Target, a DOD-type homing endonuclease domain-containing protein: MFPQHGPGRKHLRKIELTDWQREIVAKYPEQLLRGLFHSDGCRFVNWASKPGRDKRYYYVRYLFSNKSDDIRNILTDALDLLGIAWRRPRWDHIAVSRKDAVGVLDGFVGPKS

Starting antibody Fv, numbered sequentially along each chain: VH: QVQLQESGPGLVKPSETLSLTCTVSGFLVSDHLWHWVRQAPGKGLEWLGVIFRRGNTYYNTPFTSRLTISVDTSKNQFSLKLSSVTAADTAVYYCARVDNQYFQHWGQGTLVTVSS VL: EIVLTQSPDFQSVTPKEKVTITCRASQSIGTVLHWYQQKPDQSPKLLIKHASELASGIPSRFSGSGSGTDFTLTINSLEAEDAATYYCQQQFRIPITFGQGTKLEIK

Predicted structure:
Amino acid sequence: MFPQHGPGRKHLRKIELTDWQREIVAKYPEQLLRGLFHSDGCRFVNWASKPGRDKRYYYVRYLFSNKSDDIRNILTDALDLLGIAWRRPRWDHIAVSRKDAVGVLDGFVGPKS
Amino acid sequence: QVQLQESGPGLVKPSETLSLTCTVSGFLVSDHLWHWVRQAPGKGLEWLGVIFRRGNTYYNTPFTSRLTISVDTSKNQFSLKLSSVTAADTAVYYCARVDNQYFQHWGQGTLVTVSS
Amino acid sequence: EIVLTQSPDFQSVTPKEKVTITCRASQSIGTVLHWYQQKPDQSPKLLIKHASELASGIPSRFSGSGSGTDFTLTINSLEAEDAATYYCQQQFRIPITFGQGTKLEIK
């Protein structure tokens, strides 16, 4: 069961979401990650090269995009509780790109494509 | 270059509050997750809880009513308070940092004895 | 809560022998299982991360294997300095838990 994107975040509902958030993240973090990444995330292959080298270095990353602070906080709390490293490349984005973190996340979410 | 150092009283009376501080160097305390782990004499390791970058905390079930973990960013420290202690709380207390699911950095540990 | 059960609790071993320590999880944890060595009056030291990855600076005589619920730490050709207590640990789910420990002594 996933938290719903309910009525506005500016009411007493924020306090109730915090209590609900703690319970869901503590009890069902892998199911939560699976649901959030399937709904608003993607897994894809990127590449980079170092200056002066011809070789490309391929790596996998997950990207999650959501404008709700509450939804992003639920995601990052679940990632933190499971010890999965993440970064915020933009204010509304959460990225998982470190190889060992991607490997752990693959165990919970799996590739979408 | 990362160092964690526990400090606080080594002796605490029963029913009082155990209070420890971990001083962090090499990282900003606001940028990471911080844990407390303890080990009773001759026993195994027991995870107590964690404080997140946002300031929210998660405590192991036996400690939810007695444990407080907090951060002082101005001193680059984080702290543990455990209320209503008994002899069962006698242990070596470690502060620690998790790096991608495993404890990469540990303090040296400090023994706290609960005795009259 | 995920319970980690180590075996054996204690083992007295001869130098240069192979030692095997097991850790069983009460539910599947993938490869989210780590091993630590703790010598008397010292903090735990990371040996193996993610079931099988040797941590930096750890001698190659240490190795780890397993996935799901059954995990093994192996010391090939034991040395005297390996006398210590060994713990497995998971962070597949909160609360973080440790095995009860395996104490190795040298004969």

All structures and binding outcomes here are computed predictions, not measurements.

## Trial 1

Q: In the model, does heavy-chain Arg54→Lys tighten or loosen the complex?

A: It loosens the modelled complex, so the starting design remains the template, the best design so far. In CDR-H2, Arg54 rests against target Asn73 and forms a salt bridge with target Asp77. Lysine keeps the charge but cannot be placed reliably. Charge alone seems insufficient, and arginine's broad, hydrogen-bonding guanidinium group may matter.

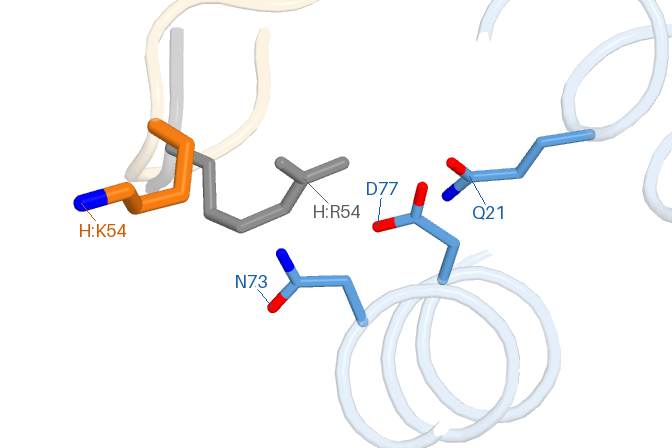
Heavy-chain Arg54→Lys is overlaid on the earlier pose, with the old side chain gray, the new one orange, and target Gln21, Asn73 and Asp77 blue. Dashes in these pictures mark polar contacts in a single prediction; some don't hold up in repeat predictions, and the text doesn't count them.

## Trial 2

Q: Would heavy-chain Leu33→Asn disrupt predicted binding?

A: Yes, predicted binding suffers badly, and the template stays. Leu33, in CDR-H1, lies against Asp80 on a target helix. The asparagine variant's geometry is uncertain, but a polar amide here may give up water without finding good hydrogen bonds in return.

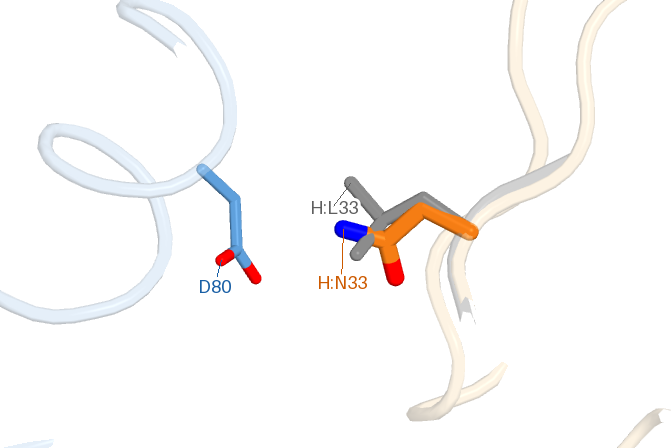
Heavy-chain Leu33→Asn is overlaid on the earlier pose beside target Asp80.

## Trial 3

Q: Does the light-chain Gln91→Leu variant retain less predicted affinity than the template?

A: No, it is predicted to hold far more, and it becomes the template. In CDR-L3, Gln91 hydrogen-bonds to the backbone of target Leu81, whereas leucine only grazes target Leu81 and Leu82. A nonpolar side chain plausibly suits this greasy patch better.

Elsewhere, target Glu30 gains a hydrogen bond from heavy-chain Gln101 and loses its salt bridge with light-chain Arg93, while heavy-chain Phe52 leaves target Asp80. These contacts do not fully explain so large a gain.

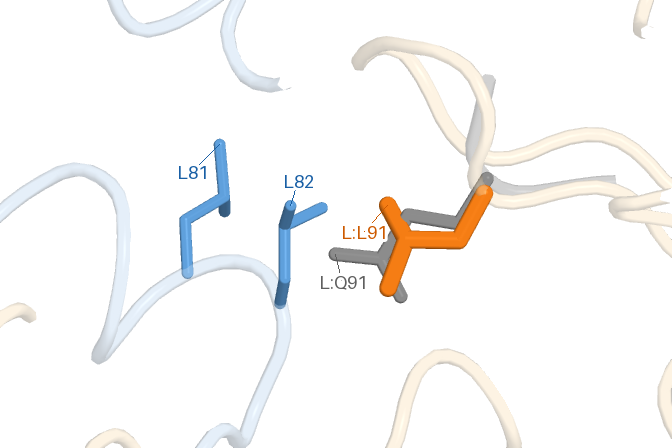
Light-chain Gln91→Leu appears near target Leu81 and Leu82, with the old binder overlaid on the new pose.

## Trial 4

Q: Do heavy-chain Phe52→Leu, light-chain Phe92→Lys and light-chain Ile94→Leu together tighten or loosen the modelled complex?

A: They tighten it in the model, and all three enter the template. Light-chain Lys92 keeps phenylalanine's contact with target Glu30 and adds a salt bridge to it. Heavy-chain Leu52 stays against target Asp77 but trades target Val25 and Leu81 for Asp80. Light-chain Leu94, like isoleucine, touches target Ala26 and Leu81 and shares a backbone hydrogen bond with Ala26.

Light-chain Leu91 also settles against target Leu82, heavy-chain Tyr58 reaches target Leu81, and heavy-chain Arg53 gains a backbone hydrogen bond to target Asp80. The new charge pair may help, but no swap can be credited alone.

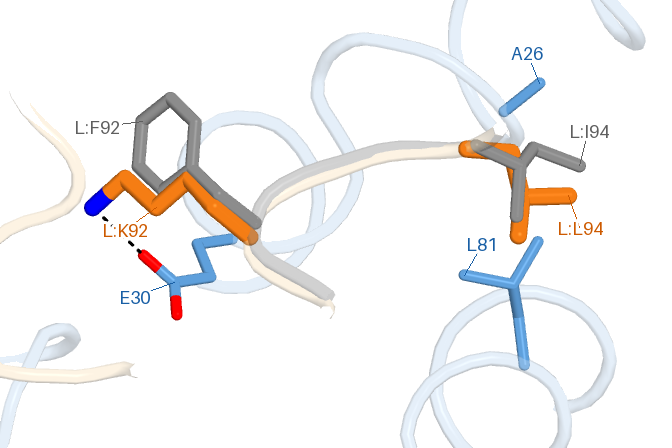
Light-chain Ile94→Leu and Phe92→Lys appear with target Ala26, Glu30 and Leu81.

## Trial 5

Q: Would heavy-chain Arg54→Tyr be expected to disrupt binding?

A: Yes, predicted binding falls sharply, so arginine stays. Arg54 touches target Asn73, pairs with target Asp77 and hydrogen-bonds to the backbone of target Ile15. Tyrosine instead meets target Trp86 and hydrogen-bonds to target Arg88. Other losses include the salt bridge from heavy-chain Arg53 to target Asp80 and the hydrogen bond from heavy-chain Gln101 to target Glu30. Taken with lysine, this suggests the site favors arginine's combination of charge and shape.

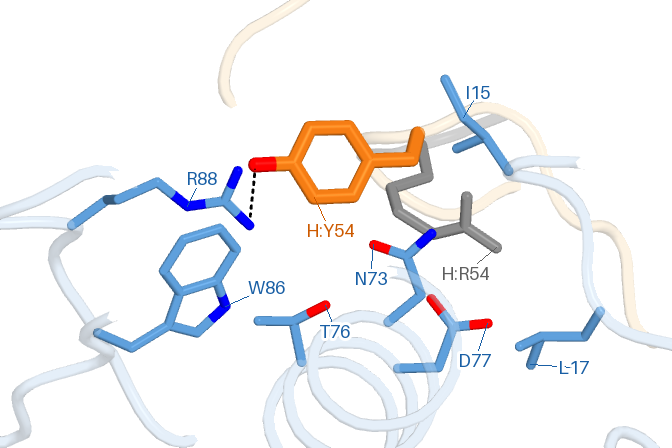
Heavy-chain Arg54→Tyr appears with target Ile15, Asn73, Asp77, Trp86 and Arg88.

## Trial 6

Q: Does the heavy-chain Leu33→Ala variant retain less computed affinity than the template?

A: No, its computed affinity is higher, and it becomes the template. Alanine still touches target Asp80, and heavy-chain Leu52 now reaches target Leu81. A smaller side chain may let the target helix sit more snugly. Asparagine's poor showing suggests that staying nonpolar matters too.

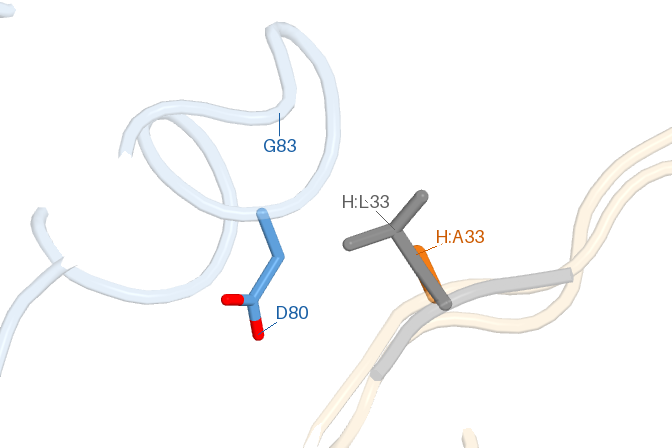
Heavy-chain Leu33→Ala appears with target Asp80 and Gly83.

## Trial 7

Q: In the model, does heavy-chain Asp99→Leu tighten or loosen the complex?

A: Neither; the modelled complex is about as stable, and Asp99 stays. This CDR-H3 aspartate forms a salt bridge with target Arg98 but also sits near the negative target Asp100. Leucine only brushes target Leu82, Gly83 and Asp100. Losing an attraction and a repulsion together may roughly cancel out.

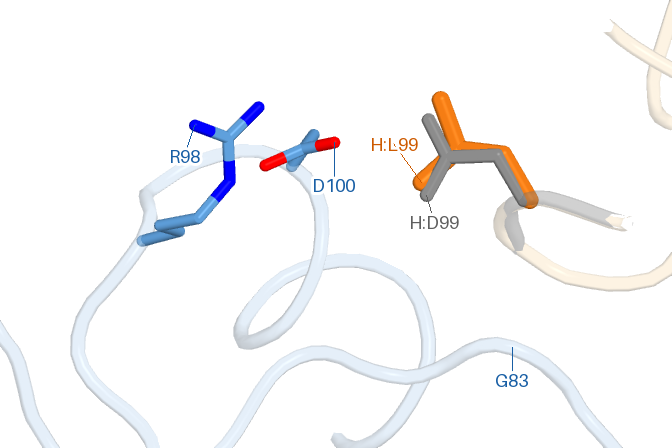
Heavy-chain Asp99→Leu appears with target Gly83, Arg98 and Asp100.

## Trial 8

Q: Would light-chain Arg93→Gln disrupt predicted binding?

A: No, predicted binding looks undisturbed, and the template stands. Arginine hydrogen-bonds to the backbone of target Lys27 while bringing two positive charges close. Glutamine still leans on that lysine, with neither the bond nor the repulsion, apparently an even trade.

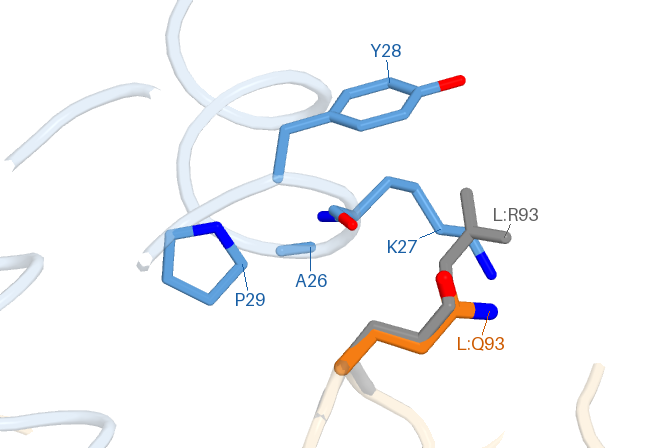
Light-chain Arg93→Gln appears with target Ala26, Lys27, Tyr28 and Pro29.

## Trial 9

Q: Does the heavy-chain Gly55→Thr variant retain less predicted affinity than the template?

A: No, predicted affinity is about the same, and glycine stays. Both residues merely skim Lys14 in a target loop, so this CDR-H2 position seems to have room for a side chain but little for it to grip.

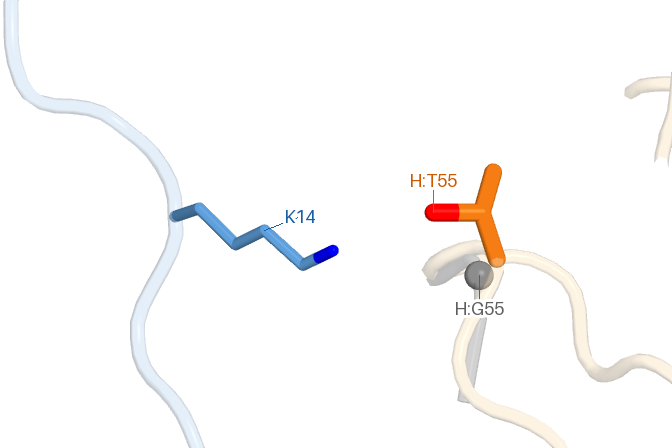
Heavy-chain Gly55→Thr appears beside target Lys14.

## Trial 10

Q: Does heavy-chain Arg53→Tyr tighten or loosen the modelled complex?

A: Neither; modelled binding is similar, and Arg53 stays. Tyrosine gives up the salt bridge and packing with target Asp80, but keeps the backbone hydrogen bond to it and the contact with target Trp86. Those surviving interactions may matter more than the charge.

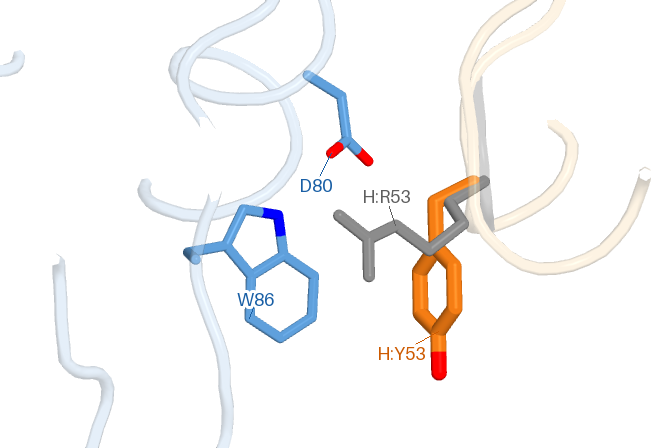
Heavy-chain Arg53→Tyr appears with target Asp80 and Trp86.

## Trial 11

Q: Would light-chain Lys92→Leu be expected to disrupt binding?

A: No, computed binding holds steady, and the template is unchanged. Leucine lies against target Glu30 as lysine does, but cannot form the salt bridge. That bridge therefore seems to add little, a caution against crediting it for trial 4.

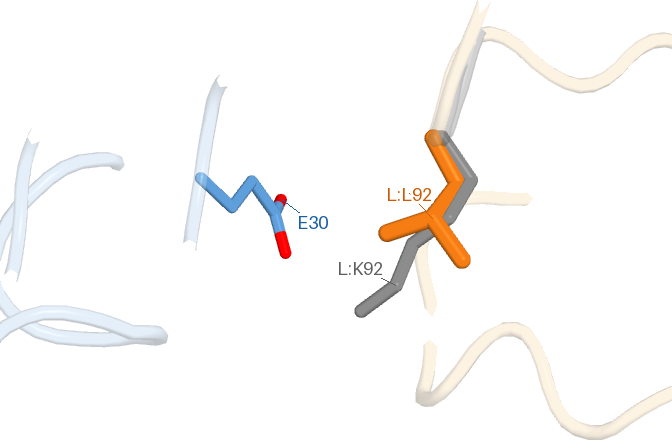
Light-chain Lys92→Leu appears beside target Glu30.

## Trial 12

Q: Does a variant with heavy-chain Val98→Tyr, heavy-chain Asn100→Arg and light-chain Leu94→Ile retain less predicted affinity than the template?

A: Yes, it is predicted to retain less, and none is kept. Heavy-chain Tyr98 presses against target Leu82, which valine only grazes. Heavy-chain Arg100 keeps the backbone bond with target Gly83 and replaces a hydrogen bond to target Asp100 with a salt bridge, but loses target Val104 and approaches the positive target Arg98. Light-chain Ile94 keeps leucine's contacts. Crowding or repulsion in CDR-H3 could be responsible, though the swaps are not separated.

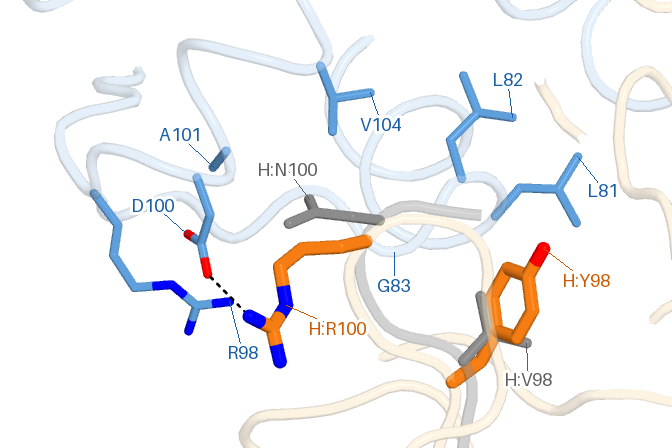
Heavy-chain Asn100→Arg and Val98→Tyr appear with target Leu82, Gly83, Arg98, Asp100 and Val104.

## Trial 13

Q: In the model, do heavy-chain Thr57→Ala, light-chain Lys92→Tyr and light-chain Arg93→Gln tighten or loosen the complex?

A: Neither; modelled binding is much the same, so the template stays. Heavy-chain position 57 bonds to target Arg22 through its backbone, which alanine preserves. Light-chain Tyr92 still touches target Glu30, exchanging the salt bridge for a hydrogen bond to target Gln31. Light-chain Gln93 again sheds both the bond and the repulsion at target Lys27.

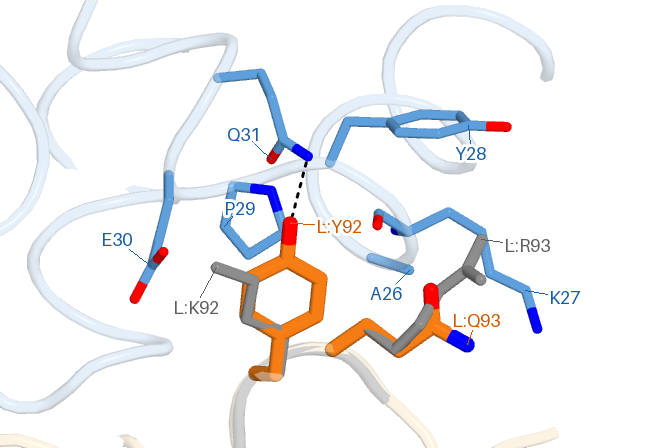
Light-chain Arg93→Gln and Lys92→Tyr appear with target Lys27, Glu30 and Gln31.

## Trial 14

Q: Would heavy-chain Leu52→Ile, heavy-chain Tyr58→Trp and light-chain Val32→Asp disrupt predicted binding?

A: No, predicted binding is about level, and the swaps are not kept. The larger heavy-chain Trp58 retains target Arg22 and Leu81, trades target Ala26 for Leu17 and Val25, and hydrogen-bonds to the backbone of target Arg22. However, heavy-chain Ile52 loses target Leu81, and light-chain Asp32 in CDR-L1 puts a negative charge near target Glu30, which valine only brushes. Gains may be offsetting losses.

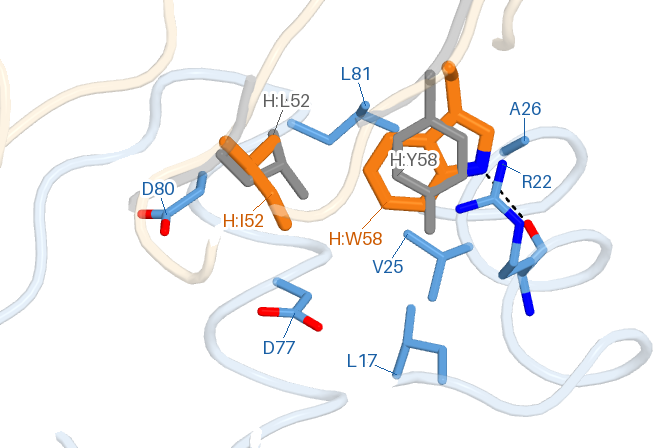
Heavy-chain Tyr58→Trp and Leu52→Ile appear with target Leu17, Arg22, Val25, Asp77, Asp80 and Leu81.

## Trial 15

Q: Does a variant with heavy-chain Gln101→Arg, light-chain Lys92→Val and light-chain Arg93→Gln retain less computed affinity than the template?

A: No, computed affinity is comparable, and the template stands. Heavy-chain Arg101 keeps the backbone bond and packing with target Leu82, reaches target Val104, and turns a hydrogen bond to target Glu30 into a salt bridge. Light-chain Val92 loses that glutamate and skims target Pro29, while light-chain Gln93 stays against target Lys27. The glutamate effectively changes partners, which may explain the even result.

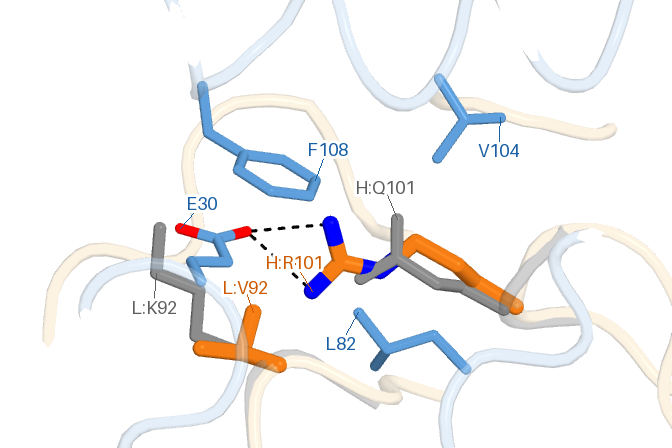
Heavy-chain Gln101→Arg and light-chain Lys92→Val appear with target Glu30, Leu82, Val104 and Phe108.

## Trial 16

Q: Does light-chain Leu94→Asn tighten or loosen the modelled complex?

A: Neither; the modelled complex holds about equally well, and leucine stays. Asparagine keeps the contacts with target Ala26 and Leu81, including the backbone hydrogen bond with Ala26. Backbone placement appears to count for more here than side-chain polarity.

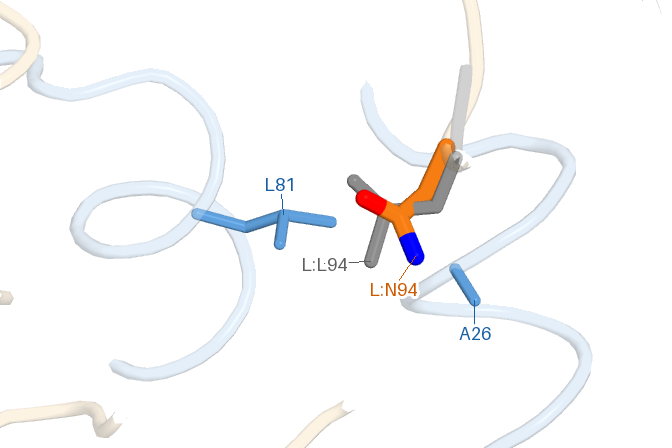
Light-chain Leu94→Asn appears with target Ala26 and Leu81.

## Trial 17

Q: Would heavy-chain Asn100→Gln disrupt predicted binding?

A: No, binding looks undisturbed in the model, and asparagine stays. The longer amide preserves the backbone bond with target Gly83, the hydrogen bond to target Asp100 and the contact with target Val104. Its extra packing against that aspartate brings no evident benefit.

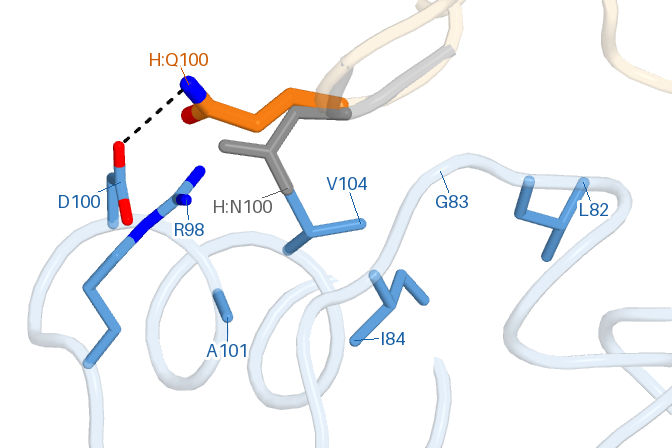
Heavy-chain Asn100→Gln appears with target Gly83, Asp100 and Val104.

## What the target wants

The best design overall is the template from trial 6: VH: QVQLQESGPGLVKPSETLSLTCTVSGFLVSDHAWHWVRQAPGKGLEWLGVILRRGNTYYNTPFTSRLTISVDTSKNQFSLKLSSVTAADTAVYYCARVDNQYFQHWGQGTLVTVSS VL: EIVLTQSPDFQSVTPKEKVTITCRASQSIGTVLHWYQQKPDQSPKLLIKHASELASGIPSRFSGSGSGTDFTLTINSLEAEDAATYYCQQLKRLPITFGQGTKLEIK

It carries heavy-chain Leu33→Ala and Phe52→Leu with light-chain Gln91→Leu, Phe92→Lys and Ile94→Leu. It is predicted to bind far better than the start, and its interface is modelled with confidence.

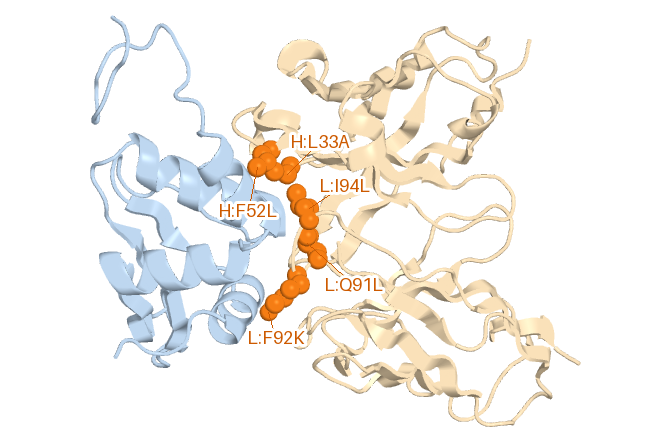
The final complex shows the target in pale blue and the binder in pale orange, with side chains that differ from the start as orange spheres.

The predictions favor a close fit around the target helix bearing Asp77, Asp80, Leu81 and Leu82. The clearest preferences are arginine at heavy-chain 54 facing target Asp77, a small nonpolar residue at heavy-chain 33 against target Asp80, and leucine at light-chain 91 beside target Leu82. Heavy-chain Leu52 and the aromatic Tyr58 add packing, though neither is tested alone.

Around this core, heavy-chain 53, 57, 100 and 101 and light-chain 94 make backbone hydrogen bonds that survive the swaps tried. Either neutral amide suits heavy-chain 100, and light-chain 92 to 94 accept varied side chains. The salt bridges at heavy-chain 53 and 99 and light-chain 92 each appear dispensable.

The predictions disfavor lysine or tyrosine at heavy-chain 54, asparagine at heavy-chain 33 and glutamine at light-chain 91. More tentatively, they argue against pairing tyrosine at heavy-chain 98 with arginine at heavy-chain 100.